# Side-chain substitutions in a nanobody against a Rhodomicrobium head decoration protein

The starting design is a nanobody (VHH) modelled against a head decoration protein from Rhodomicrobium, with all three complementarity-determining regions (CDRs) reaching the target. All structures and binding changes described here are computed, and none has been confirmed by measurement.

Target sequence, possibly one domain of the protein: MTVFHEGRHPGAYIVGEVEYLSRETVTFASGAVVEPGTVVARVTASEKYVPLDPSKNDGSQTADGISFGHVDASAADAVGVITERLTAVSAAELLWPAGITEAQKTAALTALRAKHIKAR

Starting nanobody sequence: DVQLVESGGGLVQAGGSLRLSCAASGFTLRVLYTYWGRQAPGKGREWVSGIDVNTGRTAYASSVKGRFTISRDNAKNTLYLQMNNLKPEDTALYYCVKLALDPGDDFDIDNLKKYWGQGTQVTVSS

The two are predicted to dock like this:
Amino acid sequence: MTVFHEGRHPGAYIVGEVEYLSRETVTFASGAVVEPGTVVARVTASEKYVPLDPSKNDGSQTADGISFGHVDASAADAVGVITERLTAVSAAELLWPAGITEAQKTAALTALRAKHIKAR
Amino acid sequence: DVQLVESGGGLVQAGGSLRLSCAASGFTLRVLYTYWGRQAPGKGREWVSGIDVNTGRTAYASSVKGRFTISRDNAKNTLYLQMNNLKPEDTALYYCVKLALDPGDDFDIDNLKKYWGQGTQVTVSS
């Protein structure tokens, strides 16, 4: 039996979006299992998505979206859906990398707001 | 007094090309996002392609990616859609949309206003 975590249903963080416009299908780079609500970034060279990592300088350090659903990219690249634009989100439902500082979280939220993704 | 006018539709054979234009006038609002949608006979509305006004990033529906190219000319306040390798399933009324805020408003989904054009018909014959 697969038990869904009640707070991690696909899109649970979404408070409001523009119908079909706010989401985008993307490639997640191999190396992680991504949970719904994970703040993600786009690696500049590959244009593939990874969990936000503020310690990087390859584009992974800049928030670019939020994973809509569960994506298993642990063994290979995987296709998934993100909230990429024009969405009101629940701040409490967002997942952040371990050890993120408040300053780094603020920077990520600012980057998301520039794409018209507003946490509330 | 906001007005969006689409043009460039018509009848074209499969494999052909068309270029749609959407001229905007009377906008005193802060536009955040602008896009092309389409509606085929008897079907719901479908998002086709859009541009984030702030970042310039473009996006495409999977059904048109690689065939359609969205662009804009800010000096003319005009949005374009270049449609190549057209297929009968691309037959639809194509309309442009602007998502905007009143001056001074912060983004909130509840503050976002939609403005629509009347559309231009594209018919692709087999």
């Amino acid at each position: 039996m697969t038990v869904f975590h009640e707070g991690r249903h696909p899109g649970a963080y979404i408070v409001g979006e523009v119908e079909y416009l706010s989401r985008e299908t993307v490639t997640f780079a191999s190396g992680a299992v991504v949970e719904p609500g994970t703040v993600v970034a786009r690696v500049t060279a590959s244009e593939k998505y990874v969990p936000l990592d503020p310690s990087k300088n390859d584009g992974s350090q800049t928030a670019d979206g939020i994973s809509f659903g569960h994506v298993d990219a642990s063994a290979a690249d995987a296709v998934g859906v993100i909230t990429e634009r024009l969405t009101a989100v629940s701040a409490a439902e967002l997942l952040w990398p371990a050890g993120i500082t408040e300053a780094q979280k603020t920077a990520a939220l600012t980057a998301l707001r520039a794409k018209h993704i507003k946490a509330r | 007094d906001v007005q969006l006018v689409e043009s460039g539709g018509g009848l074209v054979q499969a494999g052909g090309s068309l270029r749609l234009s959407c001229a905007a006038s009377g906008f005193t609002l802060r536009v955040l996002y602008t896009y092309w949608g389409r509606q085929a006979p008897g079907k719901g509305r479908e998002w086709v392609s859009g541009i984030d006004v702030n970042t310039g990033r473009t996006a495409y529906a999977s059904s048109v990616k690689g065939r359609f190219t969205i662009s804009r000319d800010n000096a003319k306040n005009t949005l374009y859609l270049q449609m190549n390798n057209l297929k009968p399933e691309d037959t639809a009324l194509y309309y442009c949309v602007k998502l905007a805020l009143d001056p001074g408003d912060d983004f909130d989904i509840d503050n976002l206003k939609k403005y629509w054009g009347q559309g231009t018909q594209v018919t692709v014959s087999s």

Numbering runs sequentially along each chain, without an antibody numbering scheme. In the binder's CDR1, Leu32 lies against target His116, and Tyr33 against target Leu21, Arg85 and Leu86. Binder Tyr35 and framework Trp47 also meet that Leu21. In CDR2, Asn54 hydrogen-bonds to the backbone of target Ala114, and Arg57 forms salt bridges with target Asp64 and Glu84. In CDR3, Leu99 touches target Val18, Phe107 lies against target Leu86, His116 and Lys118, Asp108 pairs with target Arg120, and Ile109 covers target Gly16, Glu17 and Ala88.

Each variant is compared with its parent sequence, the best design up to that point. Substitutions always refer to the binder.

## 1. Phe107Val

Phe107 of CDR3 rests against target Leu86, His116 and Lys118, and its backbone hydrogen-bonds to that lysine. Carrying Phe107Val, the binder is predicted to bind far worse than the parent sequence, which is retained. No reliable pose emerges. Valine is hydrophobic but short, and probably cannot span the surface that the aromatic ring covers.

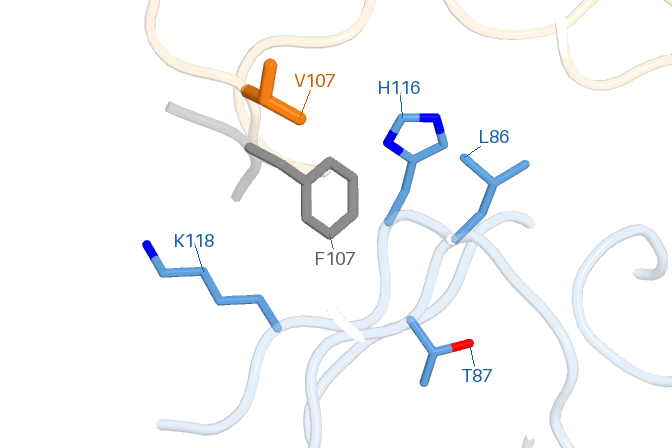
Phe107Val beside target Leu86, Thr87, His116 and Lys118, with the old side chain in gray, the new one in orange and target residues in blue. Each close-up shows one of several predicted models, with close polar atoms joined by dashes; the discussion ignores those that don't recur across predictions.

## 2. Tyr33Trp/Asp52Thr

Tyr33 of CDR1 contacts target Leu21, Arg85 and Leu86, while Asp52 of CDR2 only grazes target Ala114, Lys115 and His116. With Tyr33Trp/Asp52Thr in place, the modelled binder appears to underperform the parent sequence, and the pair is dropped. The binder's placement becomes uncertain. The larger ring may fit poorly, or the loss of a negative charge near target Lys115 may matter, but the effects cannot be separated.

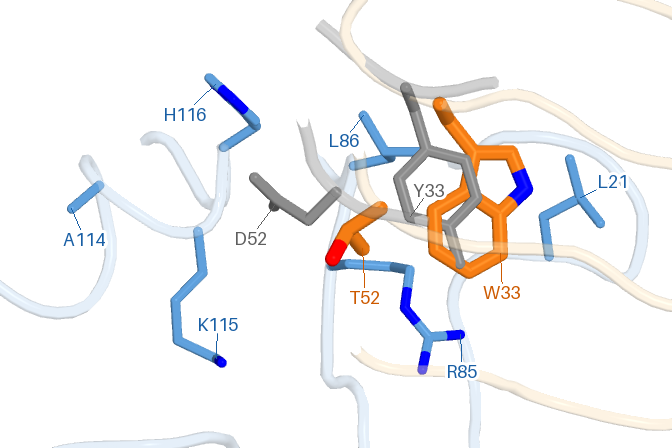
Tyr33Trp/Asp52Thr with target Leu21, Arg85, Leu86, Ala114, Lys115 and His116.

## 3. Leu32Tyr

Leu32 of CDR1 lies against His116 in a target loop. Once Leu32Tyr is introduced, the binder is expected to bind about as before, so the parent sequence stands. Tyr32 makes no lasting target contact, and the pose shifts. Binder Asp52 gains a salt bridge with target Arg85, and binder Trp47 reaches target Tyr20. Meanwhile binder Arg57 loses its salt bridges and binder Tyr35 leaves target Leu21. These gains and losses may roughly cancel.

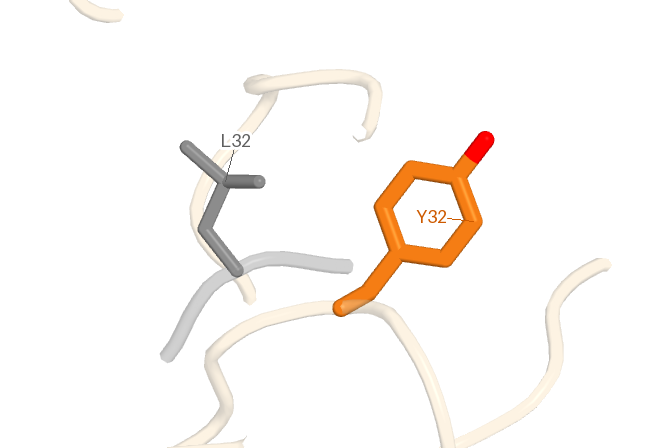
Leu32Tyr with the old binder superimposed on the new pose, where no target residue is near enough to be drawn.

## 4. Leu99Ala

Leu99 of CDR3 touches Val18 in a target loop. Carrying Leu99Ala, the binder is predicted to bind worse than the parent sequence, and the leucine stays. Ala99 has no consistent contact with the target, although binder Leu32 now reaches target Leu86. A methyl group probably leaves hydrophobic space unfilled next to target Val18.

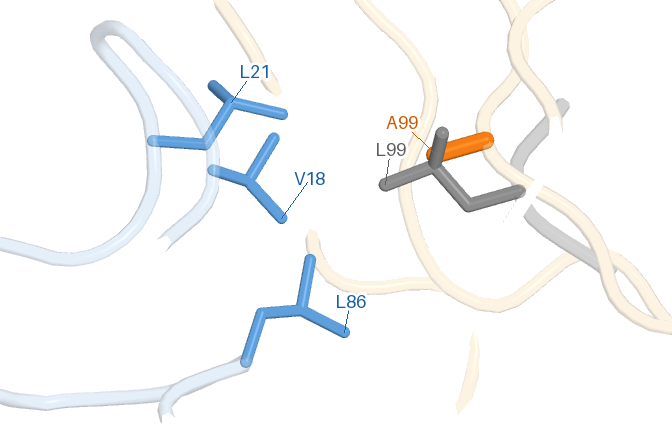
Leu99Ala near target Val18, Leu21 and Leu86.

## 5. Asn54Asp/Leu101Ile

Asn54 of CDR2 hydrogen-bonds to the backbone of Ala114 in a target helix, and Leu101 of CDR3 has no persistent target contact. With Asn54Asp/Leu101Ile in place, the modelled binder appears to outbind the parent sequence by a large margin. This variant becomes the new parent.

Asp54 hydrogen-bonds to target His116, while Ile101 remains out of steady contact. Binder Phe107 additionally meets target Thr87, and binder Asp110 forms a salt bridge with target Arg120. A carboxylate plausibly suits the neighbourhood of target Lys115 and His116, and the β-branched isoleucine may influence the shape of CDR3. Neither substitution is tested alone, so the gain belongs to the pair.

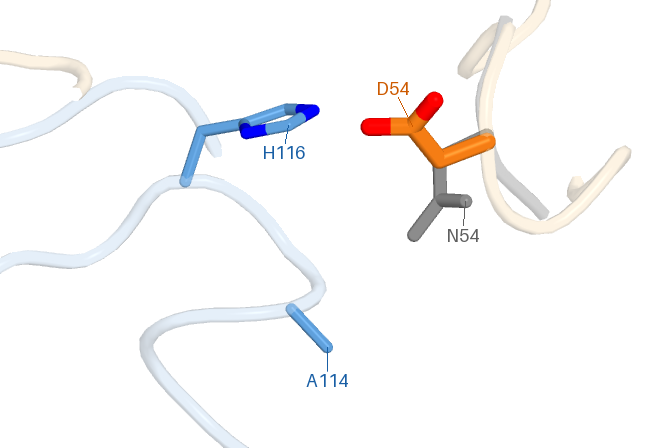
Asn54Asp beside target Ala114 and His116.

## 6. Asp54Gly/Asp106Glu

Asp54 of CDR2 hydrogen-bonds to target His116, and Asp106 of CDR3 forms salt bridges with target Arg113 and Lys118. Once Asp54Gly/Asp106Glu is introduced, predicted binding is about as before, and the parent sequence keeps both aspartates. Glu106 preserves the same salt bridges. Gly54 makes no stable contact, but binder Asp52 now hydrogen-bonds to target His116. This suggests that a neighbouring carboxylate can stand in for Asp54, at least in this combination.

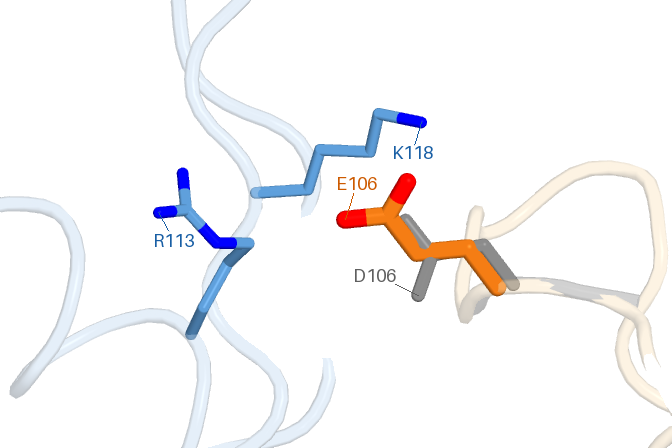
Asp106Glu with target Arg113 and Lys118.

## 7. Leu32Ile

Leu32 of CDR1 still rests against target His116. Carrying Leu32Ile, the binder is predicted to bind better than the parent sequence, and the substitution is carried forward alongside Asn54Asp/Leu101Ile. Ile32 keeps the histidine contact. Binder Asp52 gains a hydrogen bond to the same histidine, while binder Phe107 lets go of target Thr87. Moving the branch point closer to the backbone may settle CDR1 and CDR2 around target His116, although the contacts alone do not establish this.

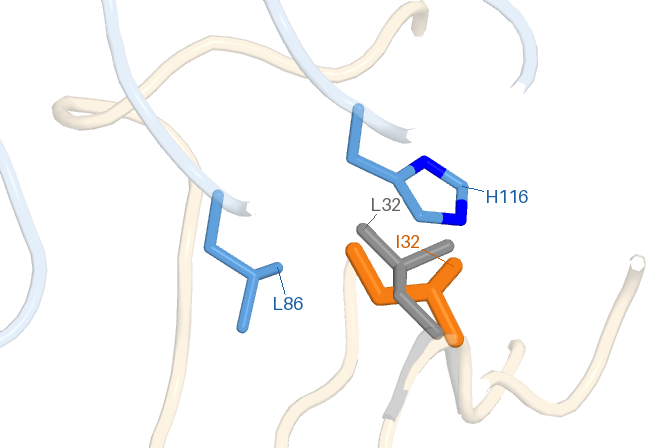
Leu32Ile beside target Leu86 and His116.

## 8. Arg57Asn

Arg57 of CDR2 forms salt bridges with target Asp64 and Glu84 and a hydrogen bond with target Tyr49. It also lies close to the like charges of target Arg42 and Lys115. With Arg57Asn in place, the modelled binder appears to underperform the parent sequence, so arginine is kept. The short, neutral Asn57 holds no regular contact with the target. Reaching the acidic residues seems to be worth more than relief from the nearby positive charges.

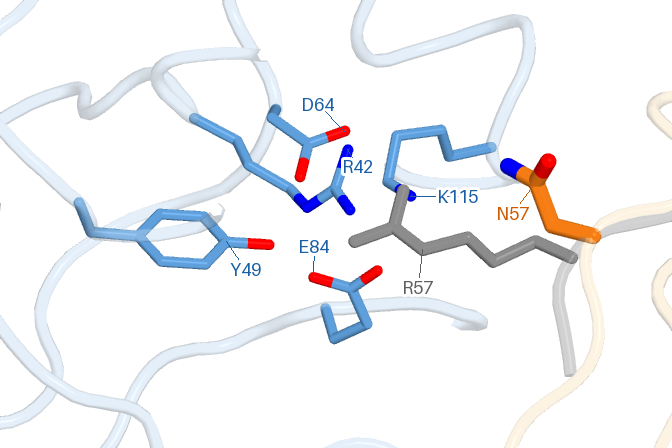
Arg57Asn among target Arg42, Tyr49, Asp64, Glu84 and Lys115.

## 9. Tyr35Trp

Tyr35 of CDR1 sits against target Leu21. Once Tyr35Trp is introduced, the binder is expected to hold the target more loosely, and the parent sequence is retained. Trp35 still meets the leucine. Binder Asp106 and the backbone of binder Phe107 gain polar contacts with target Lys118, but binder Asp52 loses its hydrogen bond to target His116. The bulkier ring may nudge neighbouring residues without adding useful packing of its own.

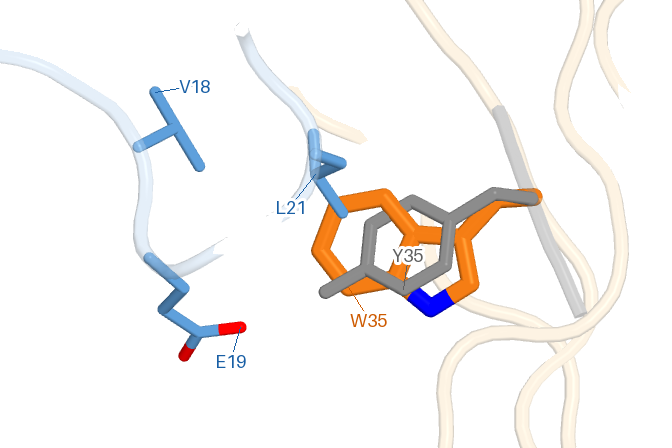
Tyr35Trp near target Val18, Glu19 and Leu21.

## 10. Tyr33Asn

Tyr33 of CDR1 lies across the target loop residues Leu21, Arg85 and Leu86. Carrying Tyr33Asn, the binder is predicted to bind far worse than the parent sequence, and the variant is discarded. The complex can no longer be modelled with confidence. A small polar amide is probably a poor replacement for a broad ring that covers leucine side chains and an arginine.

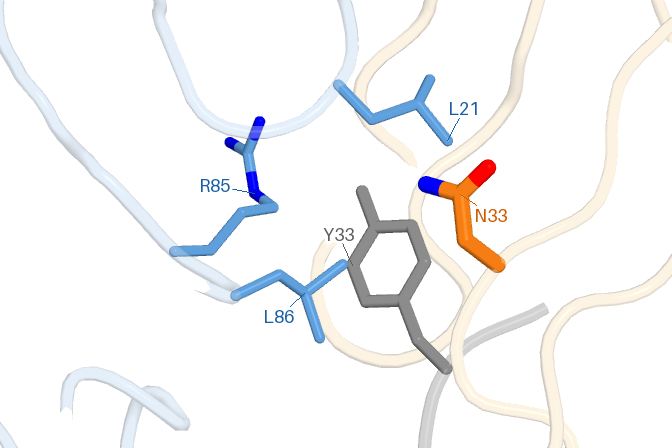
Tyr33Asn with target Leu21, Arg85 and Leu86.

## 11. Leu112Val

Leu112 of CDR3 only brushes target Val18. With Leu112Val in place, the modelled binder appears to match the parent sequence, which stays unchanged. Val112 is equally marginal. Binder Tyr35, Leu99 and Asp106 gain contacts with target Glu19, Leu86 and Lys118, respectively, while binder Tyr33 leaves target Leu21 and binder Arg57 leaves target Tyr49. This peripheral position seems to tolerate a smaller hydrophobic side chain.

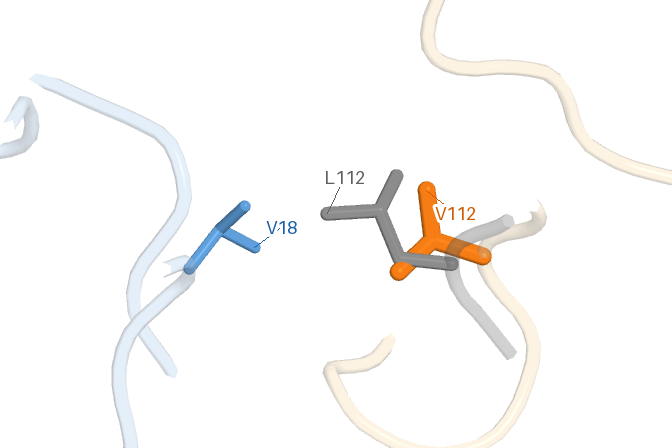
Leu112Val near target Val18.

## 12. Tyr33Leu

In the parent sequence, Tyr33 of CDR1 keeps its contacts with target Leu21, Arg85 and Leu86. Once Tyr33Leu is introduced, the binder is expected to bind much more loosely, so tyrosine remains. Again, no dependable pose is found. Taken with Tyr33Asn, this suggests that hydrophobicity alone is insufficient and that the shape or hydroxyl of tyrosine matters. The tryptophan result is consistent with that reading, though it involves a second substitution.

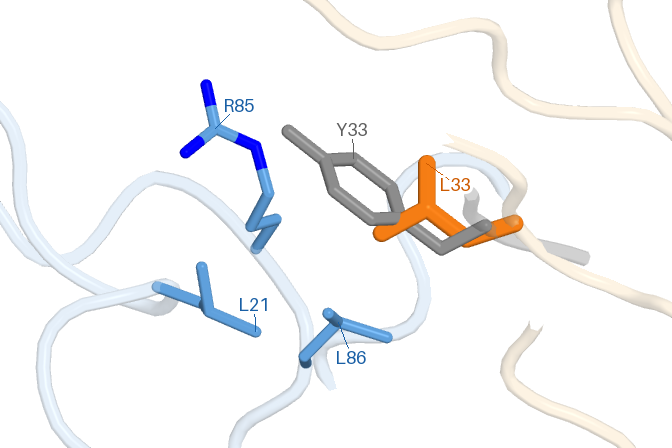
Tyr33Leu with target Leu21, Arg85 and Leu86.

## 13. Ile109Pro

Ile109 of CDR3 covers the target strand residues Gly16, Glu17 and Ala88. Carrying Ile109Pro, the binder is predicted to bind like the parent sequence, and the substitution is not taken forward. Pro109 keeps those contacts and adds target Thr87, while binder Trp47 reaches target Arg85. The compact proline ring apparently fills this site about as well as isoleucine.

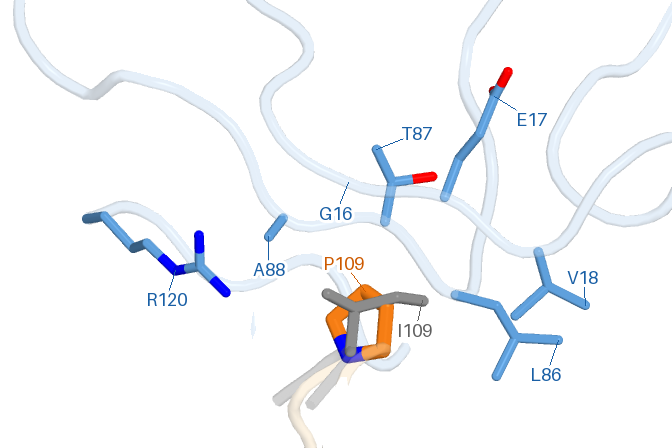
Ile109Pro with nearby target residues, including Gly16, Glu17, Thr87 and Ala88.

## 14. Thr55Phe

Thr55 of CDR2 makes only glancing contact with target Ala114. With Thr55Phe in place, the modelled binder appears to fall far short of the parent sequence, and threonine is kept. Phe55 does lie against target Ala114 and His116, and binder Trp47 and Leu99 gain contacts with target Tyr20 and Val18. However, binder Arg57 loses target Tyr49 and Glu84, and binder Phe107 no longer packs against target Lys118. The added bulk probably makes its new contacts at the expense of more valuable ones.

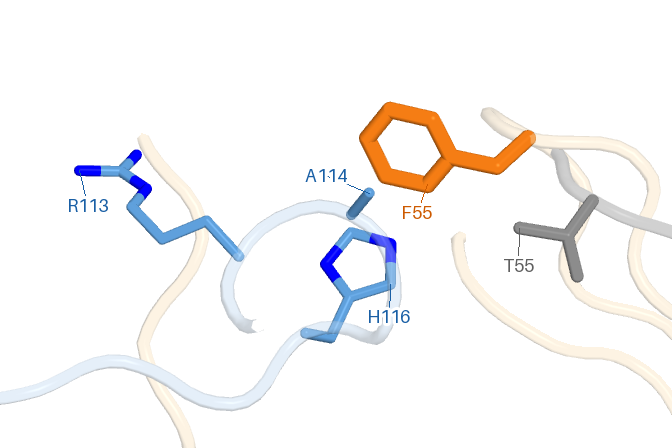
Thr55Phe beside target Arg113, Ala114 and His116.

## 15. Ile109Leu

Ile109 of CDR3 rests on target Gly16, Glu17 and Ala88. Once Ile109Leu is introduced, the binder is expected to bind more loosely, and the parent sequence stands. Leu109 keeps target Gly16 and Glu17 but misses Ala88. Binder Asp110 loses its salt bridge with target Arg120, and binder Asp52 its hydrogen bond to target His116. At target Lys118, binder Phe107 trades packing for a backbone hydrogen bond, and binder Asp106 gains a salt bridge. Isoleucine and proline both reach target Ala88, so bulk close to the backbone may be what this site needs.

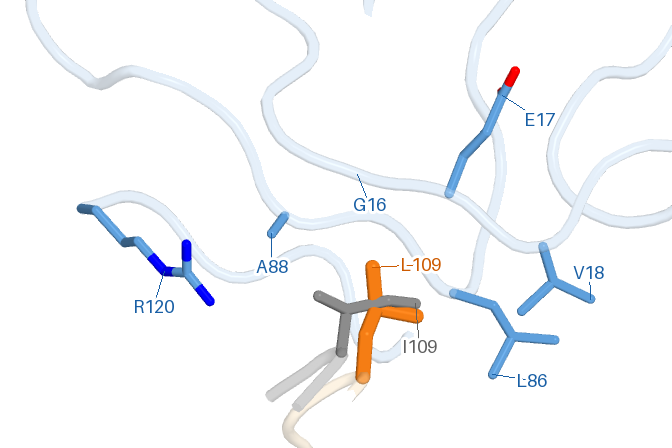
Ile109Leu with nearby target residues, including Gly16, Glu17, Ala88 and Arg120.

## 16. Leu99Arg

In the current parent sequence, Leu99 of CDR3 lightly touches target Leu21 and Leu86. Carrying Leu99Arg, the binder is predicted to bind far worse, and the variant is set aside. No credible pose is obtained. A long, charged side chain is probably hard to accommodate beside these leucines. Together with Leu99Ala, this points to a preference for a medium-sized hydrophobic residue, even where direct contact is light.

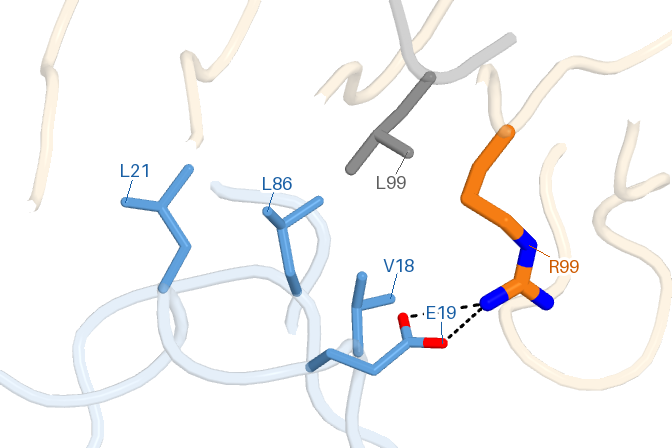
Leu99Arg near target Val18, Glu19, Leu21 and Leu86.

## The final design and what the target favors

The best design overall is variant 7, which carries Leu32Ile/Asn54Asp/Leu101Ile. It is predicted to bind far better than the starting design, and its interface is modelled with confidence.

Final nanobody sequence: DVQLVESGGGLVQAGGSLRLSCAASGFTLRVIYTYWGRQAPGKGREWVSGIDVDTGRTAYASSVKGRFTISRDNAKNTLYLQMNNLKPEDTALYYCVKLAIDPGDDFDIDNLKKYWGQGTQVTVSS

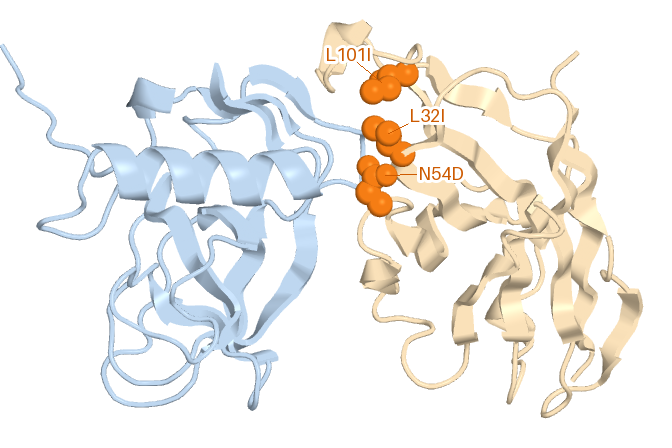
The whole final complex, with the target in pale blue, the binder in pale orange and the side chains that differ from the start as orange spheres.

The predictions favor a hydrophobic centre built around target Leu21 and Leu86. On the binder, this means tyrosine at 33, the phenylalanine ring at 107, leucine at 99, and tyrosine over tryptophan at 35. Binder position 109 does equally well with isoleucine or proline against target Gly16, Glu17 and Ala88. At target His116, the favored arrangement is binder Ile32 with hydrogen bonds from binder Asp52 and Asp54, although the advantage of Asp54 is seen only together with Ile101.

Around this centre, the models favor complementary charges. Binder Arg57 reaches target Asp64 and Glu84, binder Asp106 pairs with target Arg113, and binder Asp108 and Asp110 pair with target Arg120. The changes predicted to weaken binding, and so best avoided, are smaller non-aromatic residues at binder positions 33 and 107, alanine or arginine at 99, a short neutral residue at 57, leucine at 109, and added aromatic bulk at 35 or 55.